An exposed strand edge offers a binder backbone hydrogen bonds, but these must be matched to the side chains around them. At this site on a bacterial pyridoxamine 5'-phosphate oxidase N-terminal domain-containing protein, the edge lies beside a helix, and the small hydrophobic residues between them are ringed by arginines. All structures and outcomes here were computed, and none was measured.

Target sequence: MGYHLGMEPWVQALLGSARRGALATLSPDGRPQAVPVCFALCEGAVVTPIDEKPKSGRPLGRLRNIARNPRVCLLVDHWDEDWSALAWVRVEGSARVLARGDAHPAALAALREKYPQYRTMALEERPLIVIDAEHIVAWRAVP

Starting 64-residue minibinder: PFIIEAENVTEEMEKKLEELYEKYKKLGKLSSEDLFSKKDDSLIIILKPPADPEIIEEILEILQ

Structure prediction before any mutation:
Amino acid sequence: MGYHLGMEPWVQALLGSARRGALATLSPDGRPQAVPVCFALCEGAVVTPIDEKPKSGRPLGRLRNIARNPRVCLLVDHWDEDWSALAWVRVEGSARVLARGDAHPAALAALREKYPQYRTMALEERPLIVIDAEHIVAWRAVP
Amino acid sequence: PFIIEAENVTEEMEKKLEELYEKYKKLGKLSSEDLFSKKDDSLIIILKPPADPEIIEEILEILQ
């Protein structure tokens, strides 16, 4: 799934430069939950790795939520004490899971380009969430 | 639907996934509505929501 519409340059810039997004998922009983994630844009999708192996013992709340409802939303913002510089982008879509990152070399390359920390991590062996962007809403204080 | 994809899926992984499918089909937690499809070394699993998280964790463990 690629982009359906071109993104404005400032939206692409914010998604490319922001180091952290808030990934929103729905709990099994419909409660919204959000957690910070690292992410990259790749071939029209948002990609975000799951840091834990399935056997880590830590809760995989994102996976549990996505299993019951794959509808997700990524919020990315720029905070500034000069409020004329405020901006945010919301990417809405459906999530799918690659069991291991080796299934998507371009996504791993995008993540490693954006986050030097991932260059020494075995992303090939970890699950990867892929969000097909269906709807992008963007806002900034000064057009 | 909930979708899991994998590449470089071995025959051993495929056998374990067949065993997992039969186990959970017997328990009534999977059915013919859930797709497990392998072509060459590529795999796609499509589960009807809501998917059971325990099943997903086992699938991911097999594919590691």

The binder's first strand initially paired with the target's backbone at Val97 and Ala99. A binder loop lay against target Ala67 and Arg68, and the binder's second helix ran from target Arg64 toward Ala99 and Arg100.

## Mutant 1: Leu60→Lys

Leu60→Lys ranked far worse than the starting design. The leucine, in the binder's second helix, had rested on target Ala99, and with lysine the binder could not be placed reliably. Bringing a charge onto a nonpolar contact was probably costly.

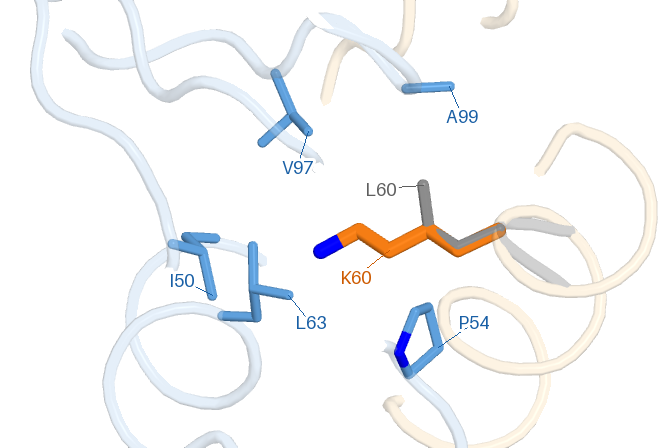
Leu60→Lys overlaid on the earlier pose, with the old side chain gray, the new one orange, and target residues including Pro54, Leu63 and Ala99 blue. These views use one predicted model apiece and draw its polar contacts as dashes; the text goes by what most predictions agree on, which may be fewer bonds.

## Mutant 2: Ile4→Leu/Glu5→Arg

Ile4→Leu/Glu5→Arg was predicted to diminish binding sharply. In the binder's first strand, Ile4 had only grazed target Val97 and Ala99, while Glu5 formed a salt bridge with target Arg96. No dependable complex emerged. Repulsion between arginines is a plausible cause, although the mutations were not separated.

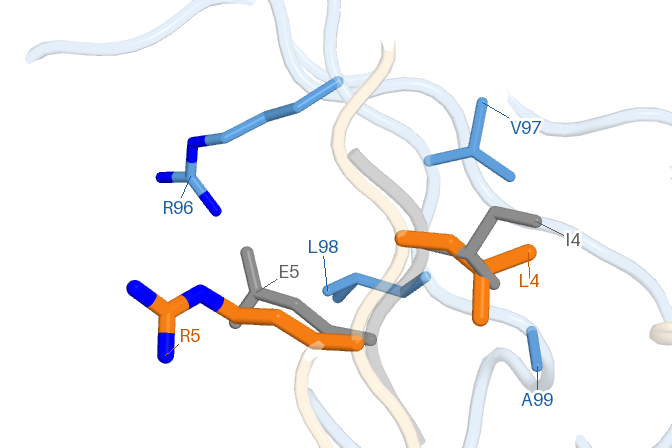
Ile4→Leu/Glu5→Arg beside target Arg96, Val97, Leu98 and Ala99.

## Mutant 3: Pro53→Gln/Leu60→Met

A large predicted loss followed Pro53→Gln/Leu60→Met. These helix positions had touched target Arg64 and Ala99, respectively, and the mutant's placement was uncertain. Both new side chains are more flexible, which may have loosened the fit.

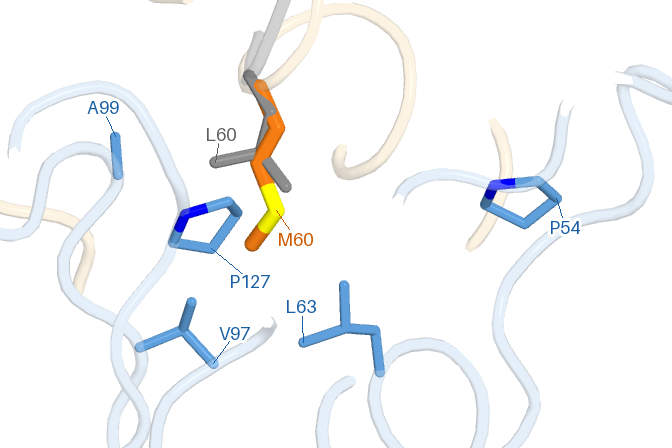
Leu60→Met among target Pro54, Leu63, Val97, Ala99 and Pro127.

## Mutant 4: Ile56→His

Ile56→His was computed to be highly unfavorable. The isoleucine had reached from the second helix to target Ala67, and histidine left no clear binding arrangement. A polar ring is probably a poor partner for alanine's methyl group.

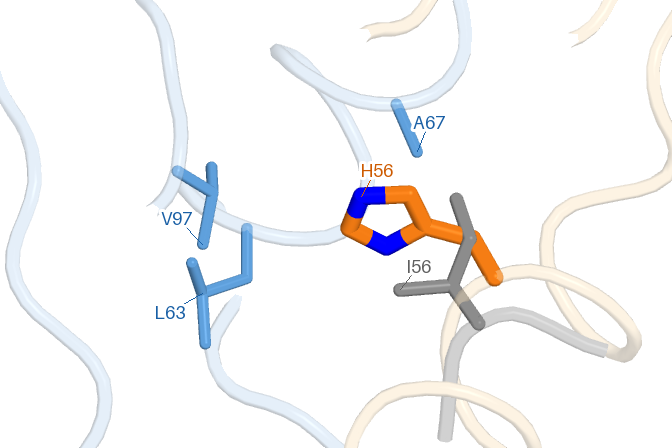
Ile56→His near target Leu63, Ala67 and Val97.

## Mutant 5: Ala51→Met/Gln64→Met

With Ala51→Met/Gln64→Met, the modelled interaction became much weaker. Binder Ala51 had nestled against target Ala67, their backbones hydrogen-bonded, and the terminal Gln64 had bonded to the backbone of target Ala99. The new contacts were unresolved, but methionine could have crowded the first site or removed a polar bond at the second.

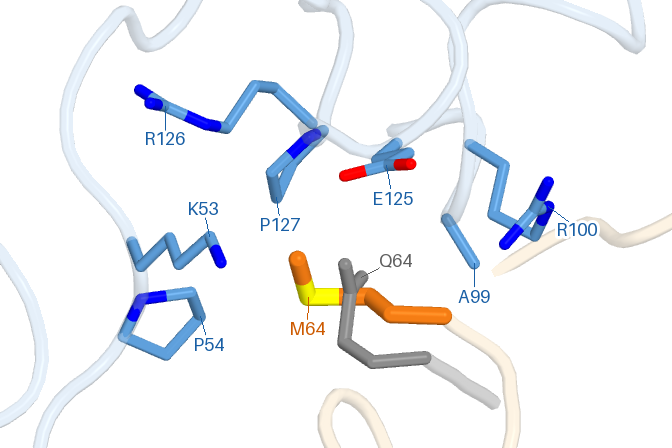
Gln64→Met with nearby target residues, including Lys53, Ala99, Arg100 and Glu125.

## Mutant 6: Glu7→Asp/Pro50→Ala

Glu7→Asp/Pro50→Ala ranked far below the starting design. Binder Glu7 had lain against target Ala103 and made a backbone hydrogen bond to Arg100, while binder Pro50 leaned on target Arg68. The mutant had no convincing orientation, perhaps because of aspartate's shorter reach or a slacker loop.

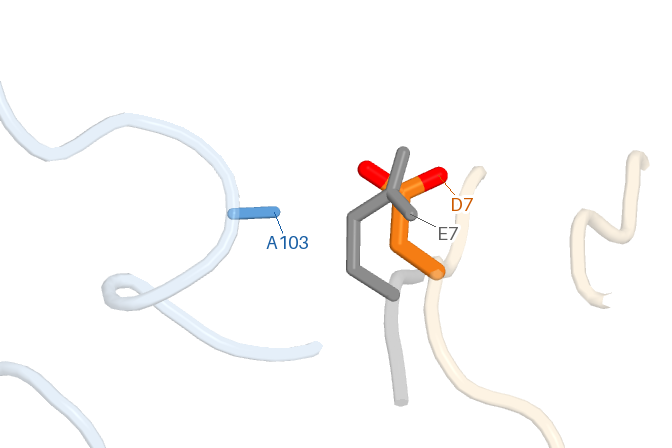
Glu7→Asp next to target Ala103.

## Mutant 7: Phe2→Val/Glu57→Asp

Predicted binding fell steeply with Phe2→Val/Glu57→Asp. The binder's phenylalanine had covered target Ile66, Ala67 and Val97, and its glutamate had formed a salt bridge with target Arg64. The shorter replacements may have failed to reach these partners, though the model was too uncertain to tell.

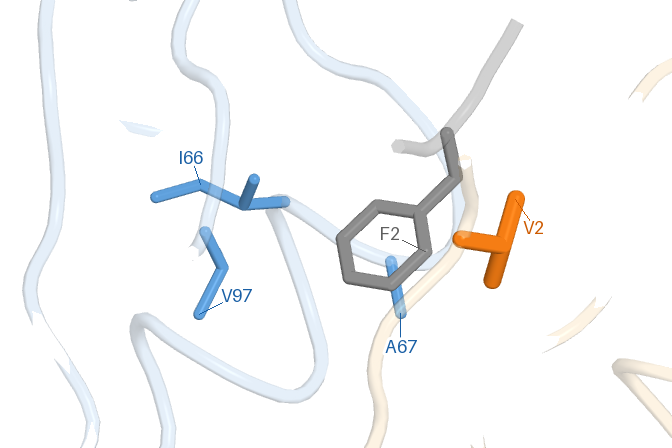
Phe2→Val facing target Ile66, Ala67 and Val97.

## Mutant 8: Glu5→Gln/Ala51→Val

Glu5→Gln/Ala51→Val ranked worse and gave no trustworthy arrangement. Glutamine keeps glutamate's length but lacks the charge for a salt bridge with target Arg96. Valine adds a branch where the binder's loop closely approached target Ala67. Either could have contributed.

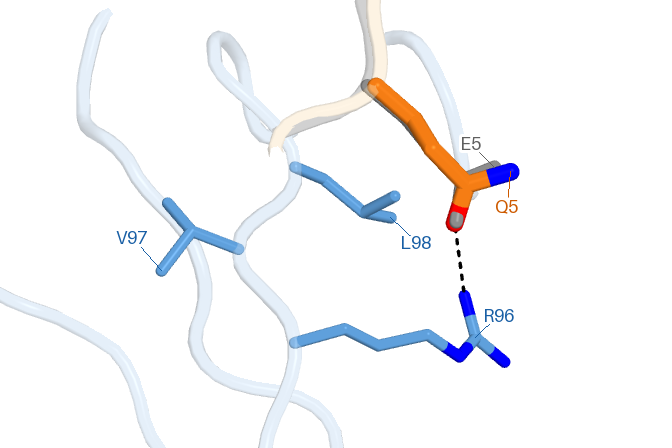
Glu5→Gln alongside target Arg96, Val97 and Leu98.

## Mutant 9: Pro50→Asn

On its own, Pro50→Asn produced a large predicted loss. The proline ring had rested against target Arg68, and without it the binder's position became doubtful. Proline also restricts the backbone, so it may have shaped the loop for binding, a reading consistent with the earlier mutant carrying alanine here.

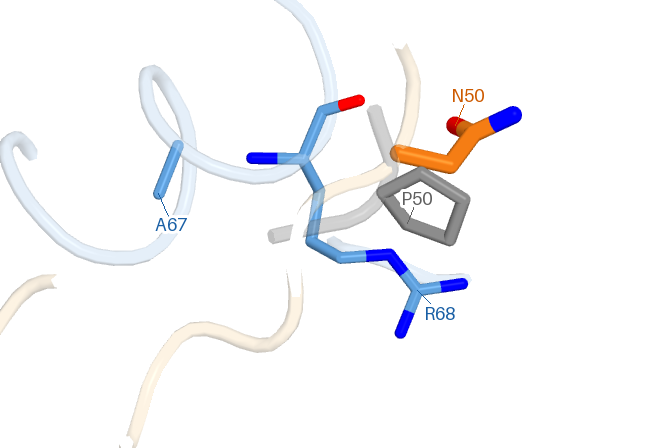
Pro50→Asn by target Ala67 and Arg68.

## Mutant 10: Ala6→Val

Ala6→Val was computed to be strongly unfavorable, with no well-defined complex. This strand alanine had scarcely reached target Ala99, so its contacts do not explain the result. There may simply have been no room for a branched side chain.

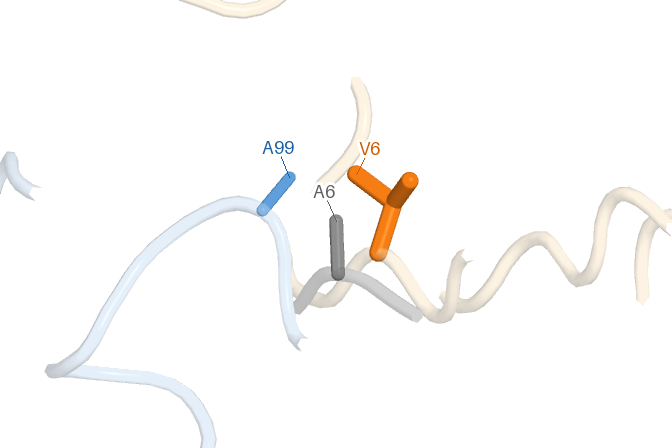
Ala6→Val near target Ala99.

## Mutant 11: Lys48→Leu/Ala51→Ser

The modelled interaction weakened with Lys48→Leu/Ala51→Ser. In the binder's loop, Lys48 had made no lasting target contact, whereas Ala51 sat on target Ala67. A hydroxyl may suit that nonpolar contact poorly, but the mutant's geometry was unsettled and an indirect effect of leucine remains possible.

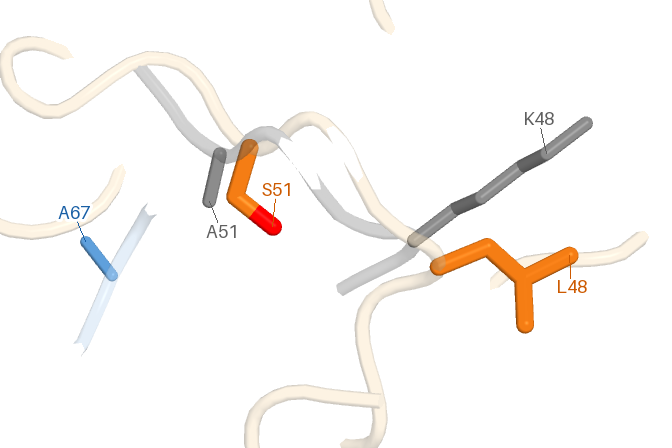
Lys48→Leu/Ala51→Ser with target Ala67.

## Mutant 12: Pro1→Ala/Phe2→Ser

Pro1→Ala/Phe2→Ser was predicted to diminish binding greatly, and no reliable interface formed. Binder Pro1 had merely brushed target Pro70. The likelier cause was at position 2, where a small polar serine could hardly replace an aromatic ring over target Ile66, Ala67 and Val97, though this was not tested alone.

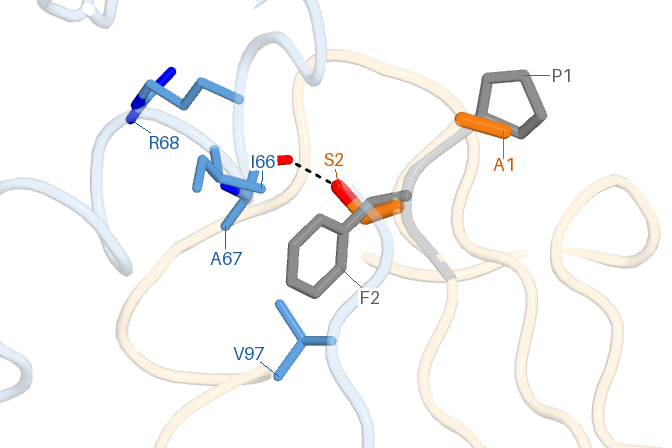
Pro1→Ala/Phe2→Ser beside target Ile66, Ala67, Arg68 and Val97.

## Mutant 13: Glu7→Ser/Gln64→Glu

Glu7→Ser/Gln64→Glu ranked far worse, leaving the starting sequence as the best design so far. Serine offers less surface to target Ala103, and glutamate's side chain cannot donate a hydrogen bond to the backbone of target Ala99 as glutamine's can. Both explanations are tentative, since the mutant could not be positioned with confidence.

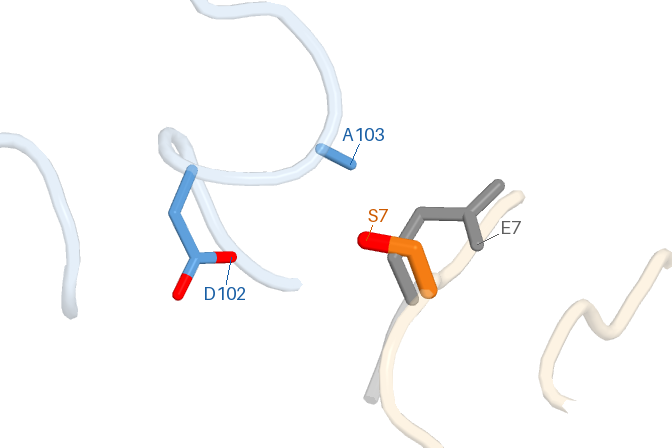
Glu7→Ser near target Asp102 and Ala103.

## Mutant 14: Pro49→Thr

Pro49→Thr brought a large predicted gain and was carried forward. The loop proline had only skimmed target Ala67 and Arg68, whereas threonine settled against Arg68 and Pro70. Releasing the ring's constraint may have let the loop follow the end of the target helix more closely, with threonine supplying the contact surface.

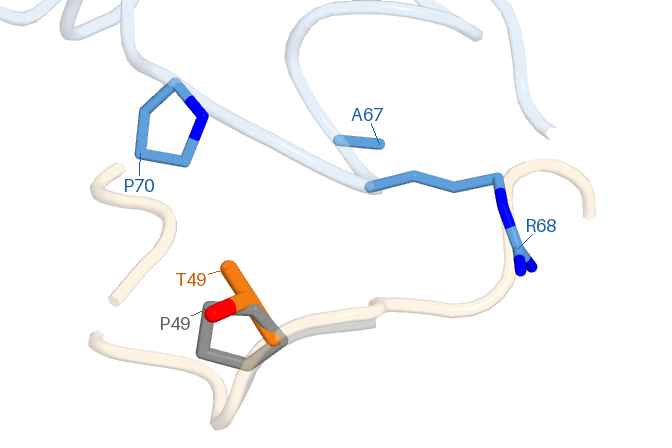
Pro49→Thr with target Ala67, Arg68 and Pro70.

## Mutant 15: Phe2→Leu/Ala6→Val

Added to the Thr49 design, Phe2→Leu/Ala6→Val ranked far worse and was dropped. No credible complex showed whether leucine could cover target Ile66, Ala67 and Val97 as the ring had. Because Ala6→Val alone had already caused a large predicted loss, this mutant says little about leucine at position 2.

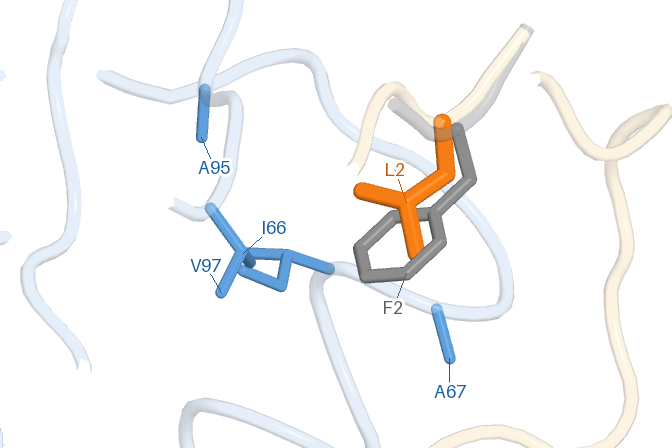
Phe2→Leu among target Ile66, Ala67, Ala95 and Val97.

## Mutant 16: Ile4→Leu/Pro53→Met

Ile4→Leu/Pro53→Met, also made on the Thr49 design, was predicted to boost binding and became the best design so far. Binder Leu4 rested on target Ala99, which isoleucine had hardly reached, and Met53 spread beyond target Arg64 to Leu63 and Ala67. Elsewhere, binder Phe2 picked up target Leu63 and binder Ile56 regained target Ala67, while binder Thr49 and Glu57 lost touch with target Pro70 and Pro59, respectively.

Better hydrophobic coverage plausibly outweighed those losses, but neither mutation can take sole credit. Leucine's acceptance here also suggests that Glu5→Arg was the liability in mutant 2.

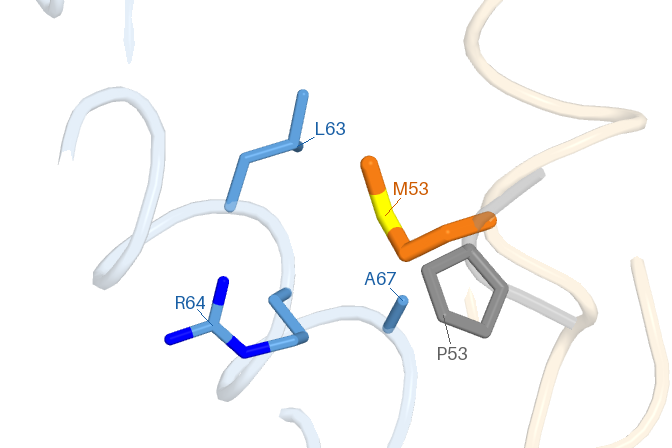
Pro53→Met against target Leu63, Arg64 and Ala67.

## Mutant 17: Met53→Pro/Ile56→Val

The modelled interaction grew stronger with Met53→Pro/Ile56→Val, and both were kept alongside Leu4 and Thr49. The restored proline touched target Arg64 and Arg68, and the smaller valine still reached target Ala67. Binder Glu54 and Glu57 gained salt bridges with target Arg64, and binder Thr49 recovered target Pro70, although binder Phe2 left target Leu63.

A more compact helix face may have allowed the glutamates to approach the arginine. Methionine was evidently dispensable, but the separate effects of proline and valine are unknown.

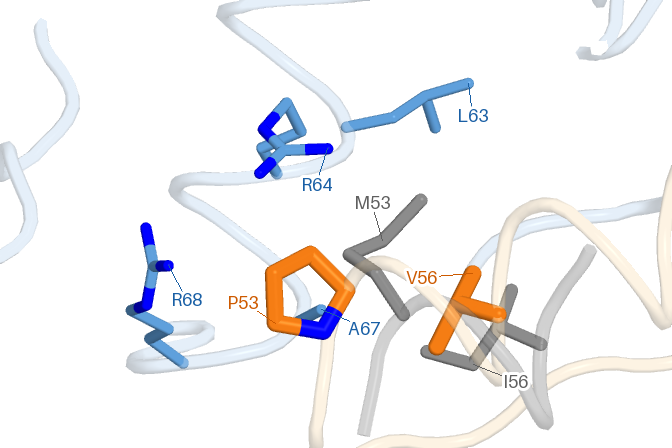
Met53→Pro/Ile56→Val facing target Leu63, Arg64, Ala67 and Arg68.

## Mutant 18: Phe2→Ile/Ala51→Gly

Against the best design so far, Phe2→Ile/Ala51→Gly was computed to be unfavorable. Isoleucine kept target Ala67 but lost Ile66 and Val97. Glycine gave up alanine's packing on target Ala67, and its backbone hydrogen bond moved to Arg68. Binder Leu4 and Leu60 now touched target Val97, and binder Glu57 leaned on target Arg64, apparently without making up the difference.

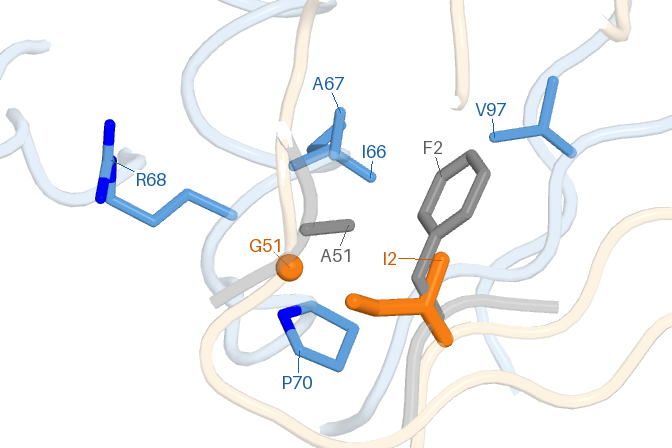
Phe2→Ile/Ala51→Gly with target Ile66, Ala67, Arg68, Pro70 and Val97.

## The resulting design and the site's preferences

The best design overall was mutant 17, which differed from the start by Ile4→Leu/Pro49→Thr/Ile56→Val. It ranked far better than the starting design, and its interface was predicted with confidence.

Final sequence: PFILEAENVTEEMEKKLEELYEKYKKLGKLSSEDLFSKKDDSLIIILKTPADPEIVEEILEILQ

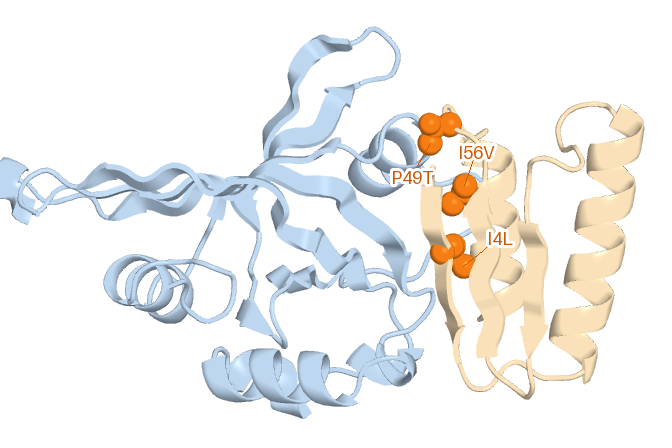
The whole final complex, with the target pale blue, the binder pale orange, and side chains that differ from the start as orange spheres.

The predictions favor a binder strand that pairs with target Val97 and Ala99 through the backbones of Ile3 and Glu5. Along that strand, they favor an aromatic ring at position 2 over target Ile66, Ala67 and Val97, an acid at 5 for target Arg96, and a small alanine at 6. Binder Glu7 and Asn8 extend the contact to target Arg100, Asp102 and Ala103.

In the binder's loop, the preferred combination is threonine at 49, proline at 50 and alanine at 51, fitted around target Ala67, Arg68 and Pro70. The threonine was the only predicted gain traced to a single mutation. On the second helix, the best model has compact nonpolar residues at 53 and 56, glutamates at 54 and 57 for target Arg64, and leucines at 60 and 63 against target Ala99.

Single mutations argue against lysine at binder position 60, histidine at 56, asparagine at 50 and valine at 6. Paired mutations suggest, less firmly, that a design should also avoid shrinking Phe2, removing the negative charge of Glu5, or replacing Glu7, Ala51 or Gln64.